The surface covered by this nanobody was largely built of beta strands and adjoining loops, where isoleucines and aromatic rings lay among charged side chains. It belonged to a TACK group protein containing a Phage-Barnase-EndoU-ColicinE5/D-RelE like nuclease 3 domain. All structures and binding outcomes here came from prediction, and none was measured.

The target sequence: MKDLAIYNILTINGACRETDRGAMKVRFSKRVLNHIVKRHPEVEAHVHKIAETVEYPEVIIRGTRGELKALKFYPALPIGPKYLVVVYREIHEEKVIITAYFTSNLAKIRGEIIWIK

The starting nanobody: EVQLVESGGRLVRTGGSLRLSCAASGRTLDNYLMGWFRQAPGKEREVVAAIIGSGGAPYHADFVKGRFTISRDNAKNTVYLQMNSLKPEDTAVYYCAARDLRNMRNPNTPYWGQGTQVTVSS

Structure prediction before any mutation:
Amino acid sequence: MKDLAIYNILTINGACRETDRGAMKVRFSKRVLNHIVKRHPEVEAHVHKIAETVEYPEVIIRGTRGELKALKFYPALPIGPKYLVVVYREIHEEKVIITAYFTSNLAKIRGEIIWIK
Amino acid sequence: EVQLVESGGRLVRTGGSLRLSCAASGRTLDNYLMGWFRQAPGKEREVVAAIIGSGGAPYHADFVKGRFTISRDNAKNTVYLQMNSLKPEDTAVYYCAARDLRNMRNPNTPYWGQGTQVTVSS
Repeated sequence: MKDLAIYNILTINGACRETDRGAMKVRFSKRVLNHIVKRHPEVEAHVHKIAETVEYPEVIIRGTRGELKALKFYPALPIGPKYLVVVYREIHEEKVIITAYFTSNLAKIRGEIIWIK
Repeated sequence: EVQLVESGGRLVRTGGSLRLSCAASGRTLDNYLMGWFRQAPGKEREVVAAIIGSGGAPYHADFVKGRFTISRDNAKNTVYLQMNSLKPEDTAVYYCAARDLRNMRNPNTPYWGQGTQVTVSS
């Protein structure tokens, strides 16, 4: 499946928001968001970029355990230019977010590129 | 500016092997997507394989999986394409390309090499 669903994360309250672009959903709970922010505090101000990156990735990598990693470059962050990496799985036509973090070092991302913009 | 020079293209028989090289100069390509494309006569240029210049996950097009392998040597700023089990359908000019990963939202055309001819005979 090559098409990615559009998902706008305006408020996270333990439920997924369905996008207006189709059947594919990005699942993103408040518990997952709290986990992400605890481990990666720099993501807290940028939660809307999580759905944007899954929806409009520049690169998708399949990890060694079957997880997917969507990558998008953000040149104008307060912390400087970084890639957002969003790790997710596809379950029953939904994209379930596992974690997200910023990085400037793509060499450490393991797996196989399966899609390039 | 980035300069890319391909080498290694030649005539080989069906079932043979060939290794292409792409030497990059001008600047460090750590955040570039390096790739091989090919163009047969009368066809559009198509992606064959790609790899991130600093290392990381490779990409291989479905029509070459199991036969071609992209790799790189950071010390030499060089990207390779190992081509095995060659078929007449692989006959094409092979181009090396470099695309800046930090400018993919509004990408300019990638930097391109001049190409190297691969011919696979029956």

Residues were numbered sequentially along each chain, without an antibody numbering scheme. Every round made replacements in the binder and compared the result with the current lead, initially the starting design.

Round 1 tried Arg99Gln in CDR3, the third binding loop, and came out behind in the prediction. The arginine had hydrogen bonded to the backbone of Lys117, the target's last residue. Shorter, neutral glutamine may have been unable to do the same, although the variant could not be placed reliably.

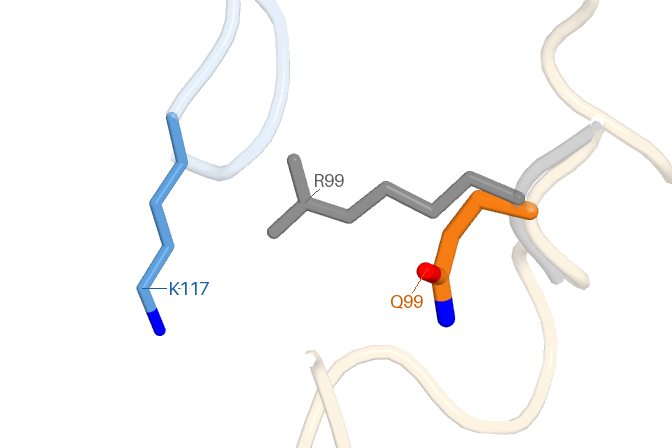
Arg99Gln overlaid on the earlier pose near target Lys117, with the old side chain gray, the new one orange and the target blue. Here and below, any dashes link polar atoms that lie close in one sampled model; the text counts only contacts that most of the models share.

With Ala57Lys in CDR2, round 2 reduced predicted binding. Alanine had nestled against target Ile61, Gly111 and Glu112. No dependable arrangement emerged for the variant, but a long, charged lysine plausibly fitted poorly where a methyl group had sat.

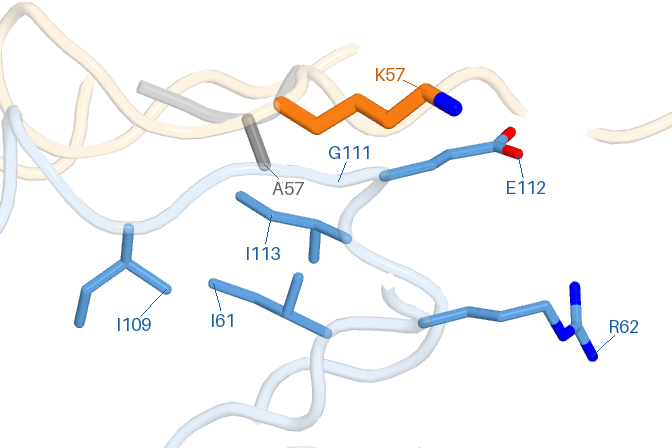
Ala57Lys overlaid on the earlier pose, with target residues including Ile61, Gly111 and Glu112.

Round 3 combined Gly56Val+Arg99Tyr, which the calculation disfavored. Gly56, in CDR2, had grazed target Leu106, Ala107 and Ile109, while Arg99 had held the target's chain end. The new binding geometry was uncertain, and either the branched valine or the loss of arginine could have been responsible.

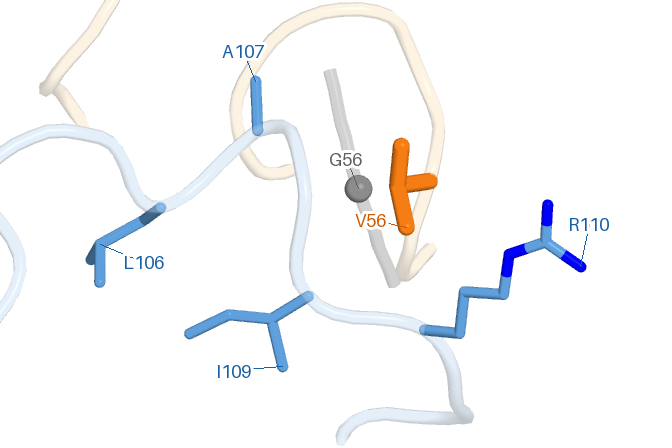
Gly56Val beside target Leu106, Ala107, Ile109 and Arg110.

Leu101Arg, the CDR3 replacement of round 4, came out behind in the prediction. Leucine had rested against target Tyr83. Trading that compact hydrophobic contact for a flexible, charged side chain may have been costly, though where the arginine sat remained unclear.

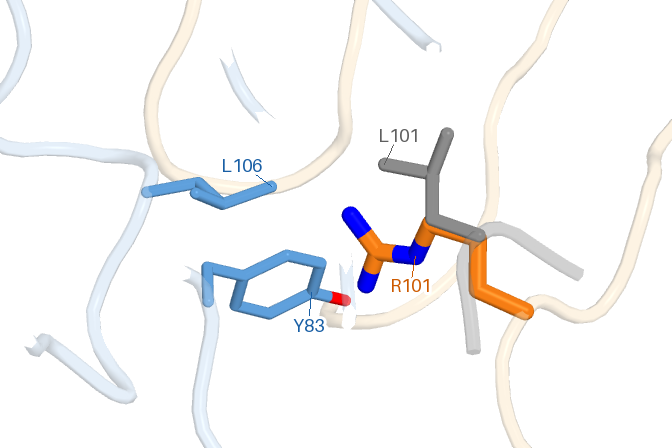
Leu101Arg overlaid on the earlier pose near target Tyr83 and Leu106.

Round 5 tried Pro58Val in CDR2, and predicted binding was greatly improved. Proline had made a backbone hydrogen bond with target Ile113. Valine kept it and also bonded to the backbone of target Gly111, while binder Ala57 lost contact with target Glu112. Proline has no backbone NH to donate, so supplying one probably let this stretch pair more fully with the target strand. This variant became the current lead.

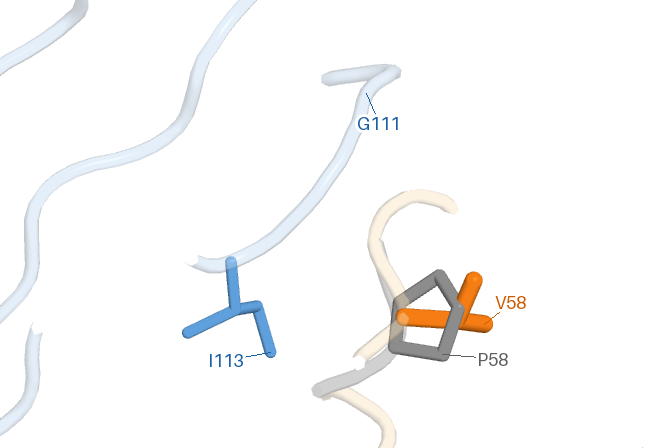
Pro58Val alongside target Gly111 and Ile113.

In round 6, Arg99Gly+Arg102Ile was strongly disfavored by the calculation. It removed both the side chain that bonded to target Lys117 and the one that lay against target Phe73 and Tyr83. Arginine suits aromatic neighbors because its flat, positive tip can rest on a ring. The variant gave no trustworthy complex, and the two CDR3 losses could not be separated.

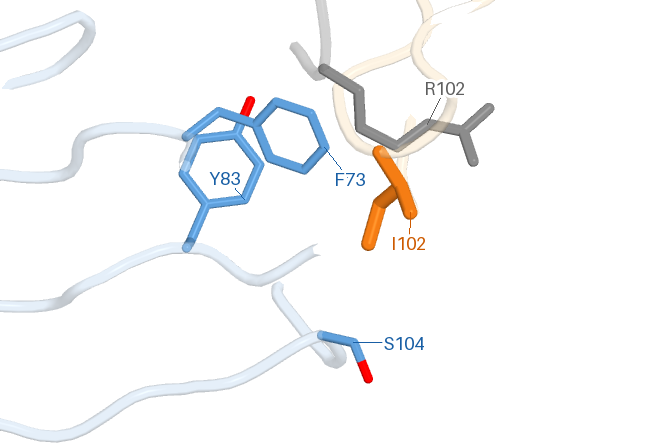
Arg102Ile with target Phe73, Tyr83 and Ser104.

Thr109Ala, further along CDR3, reduced predicted binding in round 7. Neither side chain touched the target consistently, so direct contacts did not explain the result. Binder Arg105 did come close to target Lys117, a possible source of repulsion between positive charges.

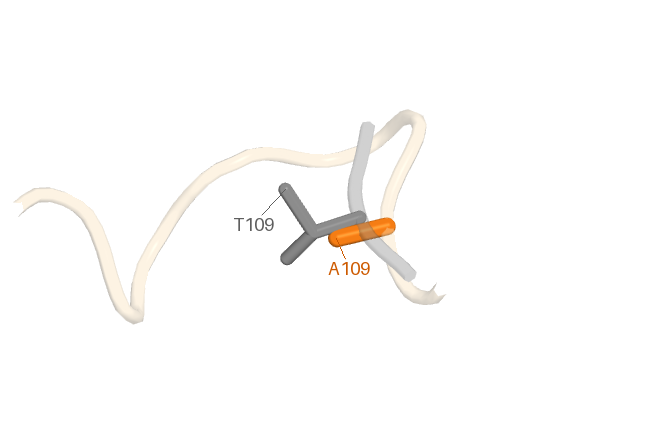
Thr109Ala, with no target residue near enough to be drawn.

Round 8 placed Ser54Asp in CDR2 and left predicted binding essentially unchanged. Serine had skimmed target Leu106 and Ala107, whereas aspartate settled against Ala107. Binder Ala57 also reached target Ile109, and binder Arg105 formed a salt bridge with target Glu58. The added contacts brought no clear advantage, and the replacement was not kept.

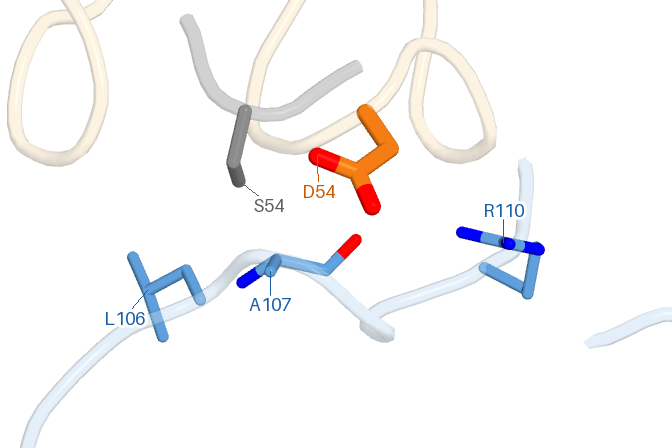
Ser54Asp near target Leu106, Ala107 and Arg110.

Round 9 paired Gly35Val+Gly56Asn and came out ahead in the prediction. In the current lead, Gly56 had shared a backbone hydrogen bond with target Gly111. Asparagine retained it, added another to target Ile109 and leaned against target Arg110 as the binder shifted. Val35, in CDR1, made no lasting target contact, like the glycine before it, but could have acted through the nanobody's fold. Neither replacement could be credited alone, and both were carried forward.

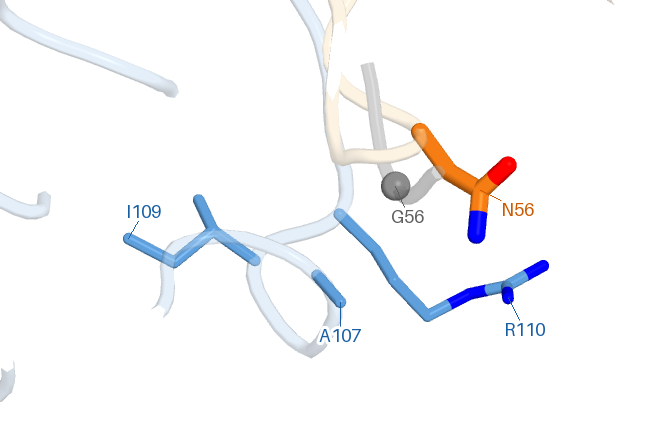
Gly56Asn beside target Ala107, Ile109 and Arg110.

Asn56Ser+Pro110Asp followed in round 10, and the calculation disfavored it. Serine preserved the contacts with target Arg110 and Gly111, but the backbone bond to target Ile109 passed to binder Ala57, which lost touch with target Ile113. In CDR3, aspartate gave up proline's faint contact with target Asp3. The cost may have come from the rearranged CDR2, a looser CDR3 or both.

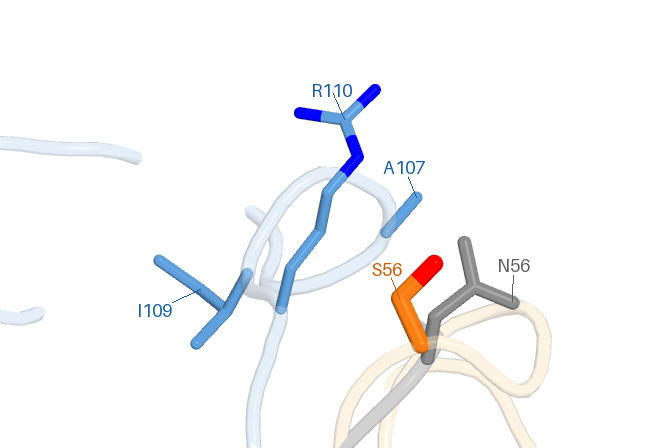
Asn56Ser beside target Ala107, Ile109 and Arg110.

For Val58Thr+Asn108Gly in round 11, predicted binding was about the same, and the current lead stayed. Threonine made valine's backbone bonds to target Gly111 and Ile113, supporting the idea that the backbone mattered most at this position. In CDR3, Gly108 merely exchanged a glancing contact with target Asp3 for one with target Tyr7.

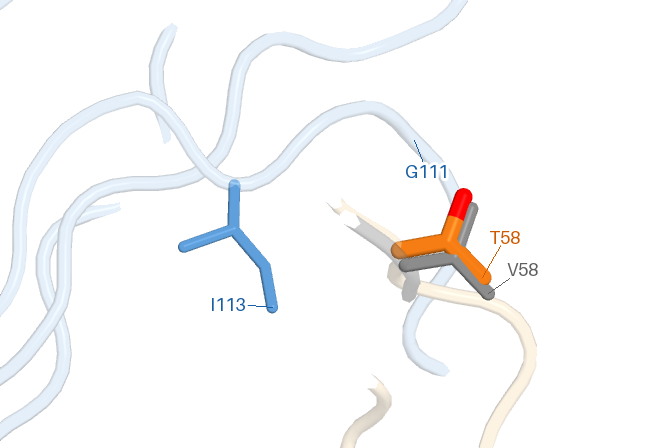
Val58Thr alongside target Gly111 and Ile113.

Round 12 introduced Ile52Trp in CDR2 and came out far behind in the prediction. Isoleucine had touched target Leu106, and tryptophan reached target Val59 and Leu71 as well. However, the binder moved: its Asn56 traded the bond to target Ile109 for one to the backbone of Ala107, and its Ala57 left target Ile61. The large ring apparently made room at its neighbors' expense.

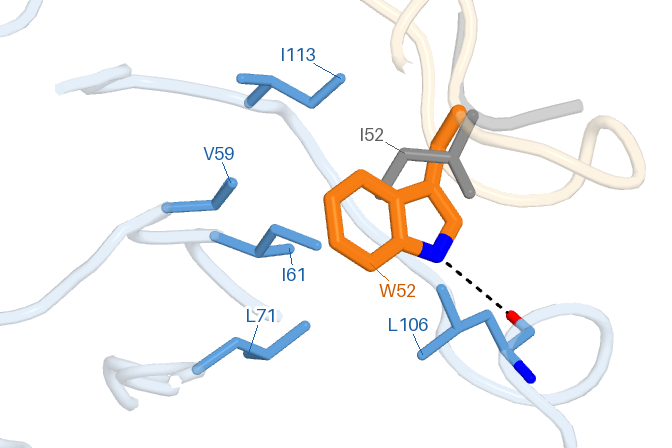
Ile52Trp among target Val59, Ile61, Leu71, Leu106 and Ile113.

With Tyr59Trp+Arg102Ala, round 13 sharply reduced predicted binding. In CDR2, tyrosine had only brushed target Ile113, while tryptophan pressed against it and target Ile12. Ala102 still touched target Phe73, and its backbone bonded to target Tyr83. Elsewhere, binder Asn31 switched from Tyr83 to the target backbone at Ser104 and Leu106, and binder Asn56 and Ala57 lost their respective contacts with target Ile109 and Ile113. Added bulk, the missing arginine or both may have unsettled the interface.

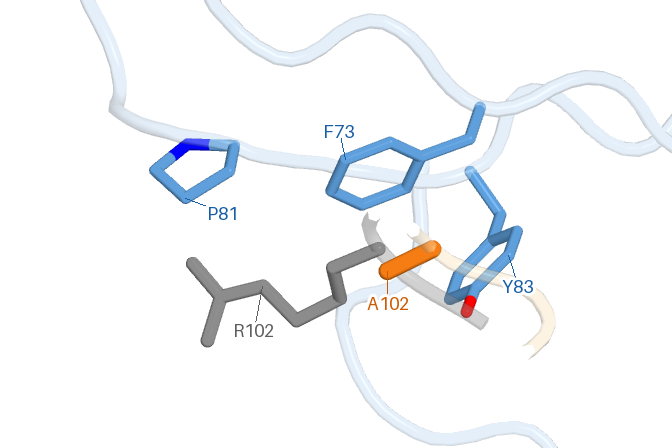
Arg102Ala with target Phe73, Pro81 and Tyr83.

Pro107Asn, tried in CDR3 in round 14, was favored by the calculation. Proline had made no stable contact, whereas asparagine hydrogen bonded to target Lys117. Binder Met104 gained contact with target Val59, and the backbones of binder Met104 and Arg105 bonded to target Lys117 and Glu58, respectively. A more flexible, polar residue seemingly let the loop settle onto the target. The replacement joined the current lead.

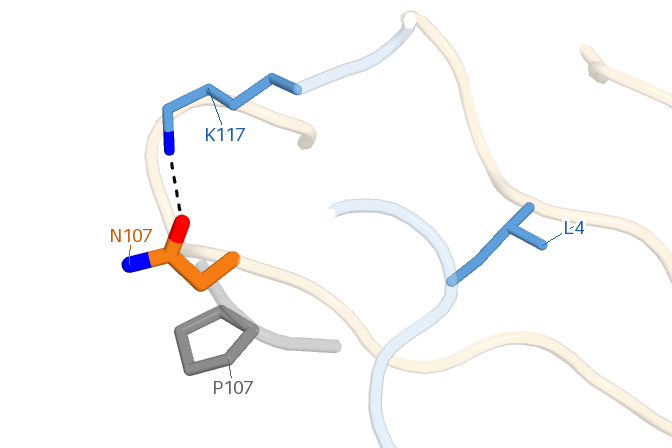
Pro107Asn near target Leu4 and Lys117.

Round 15 made the CDR1 replacement Leu33Tyr, and predicted binding was greatly reduced. Both side chains lay against target Ile116, but with tyrosine present, binder Met104 moved onto Ile116 and lost target Val59 and Lys117. Binder Arg105 gave up its bond to target Glu58 and approached the similarly charged target Lys72. The larger ring probably displaced CDR3.

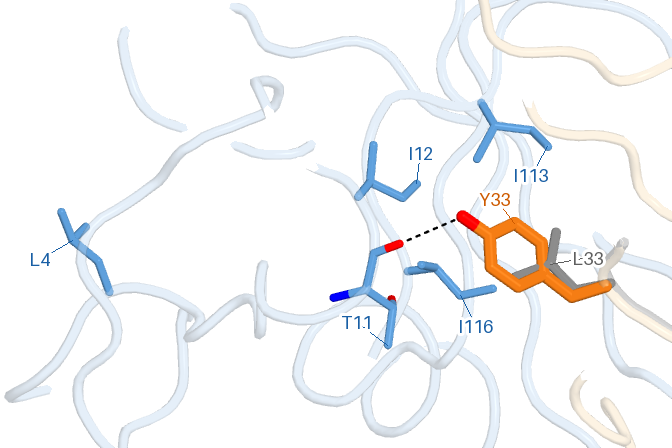
Leu33Tyr with target residues including Ile12, Ile113 and Ile116.

In round 16, Asn56Gly+Met104Leu came out behind in the prediction. Glycine left only light contacts where asparagine had held target Ile109 and Arg110. Leucine kept target Glu58 and gained Ile116, but lacked methionine's contacts with Val59 and Lys117. The binder shifted, bringing its framework Val47 onto target Ile9, and its Arg105 lost the bond to target Glu58. Either replacement could have contributed.

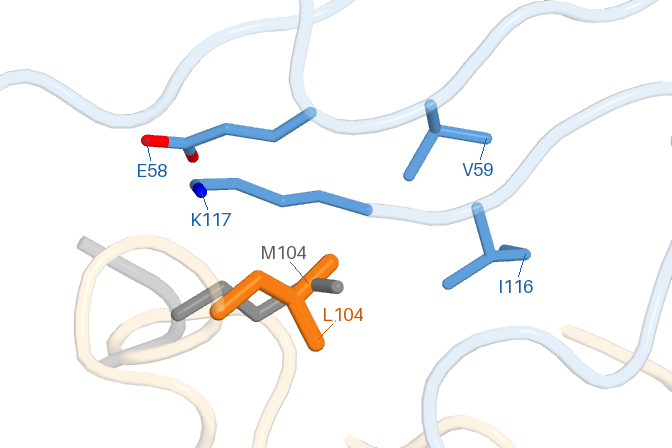
Met104Leu among target Glu58, Val59, Ile116 and Lys117.

The best design in the series carried Gly35Val+Gly56Asn+Pro58Val+Pro107Asn. It came out far ahead of the start in the prediction, with a confidently modelled interface.

Its sequence: EVQLVESGGRLVRTGGSLRLSCAASGRTLDNYLMVWFRQAPGKEREVVAAIIGSGNAVYHADFVKGRFTISRDNAKNTVYLQMNSLKPEDTAVYYCAARDLRNMRNNNTPYWGQGTQVTVSS

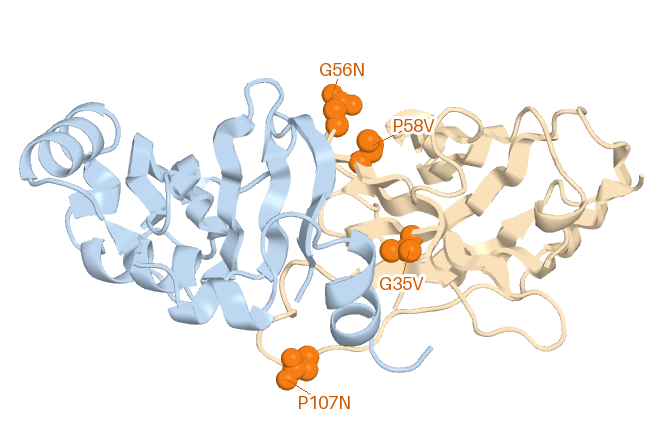
The whole final complex, with the target pale blue, the binder pale orange and side chains that differ from the start as orange spheres.

The predictions favored a binder whose CDR2 paired backbone to backbone with the target from Ile109 to Ile113. Binder position 58 appeared to need a backbone NH, which valine or threonine supplied. Around it, the favored binder had asparagine at 56 (introduced together with Val35), a small alanine at 57 and a moderately sized isoleucine at 52. Its framework Lys65 added a salt bridge to target Glu112.

In CDR3, the calculation favored keeping Leu101 and Arg102 against the target's aromatic patch of Phe73 and Tyr83, with Arg99 and Asn107 hydrogen bonding to target Lys117. Binder Met104 and Arg105 lay against target Glu58, and Leu33 of CDR1 covered target Ile116. The evidence for binder positions 56, 102 and 104 came only from paired replacements.

The predictions argued against proline at binder positions 58 and 107, long positive side chains at 57 and 101, giving up Arg99, and large aromatic rings at 33 and 52, which kept or added local contacts while neighboring residues lost theirs.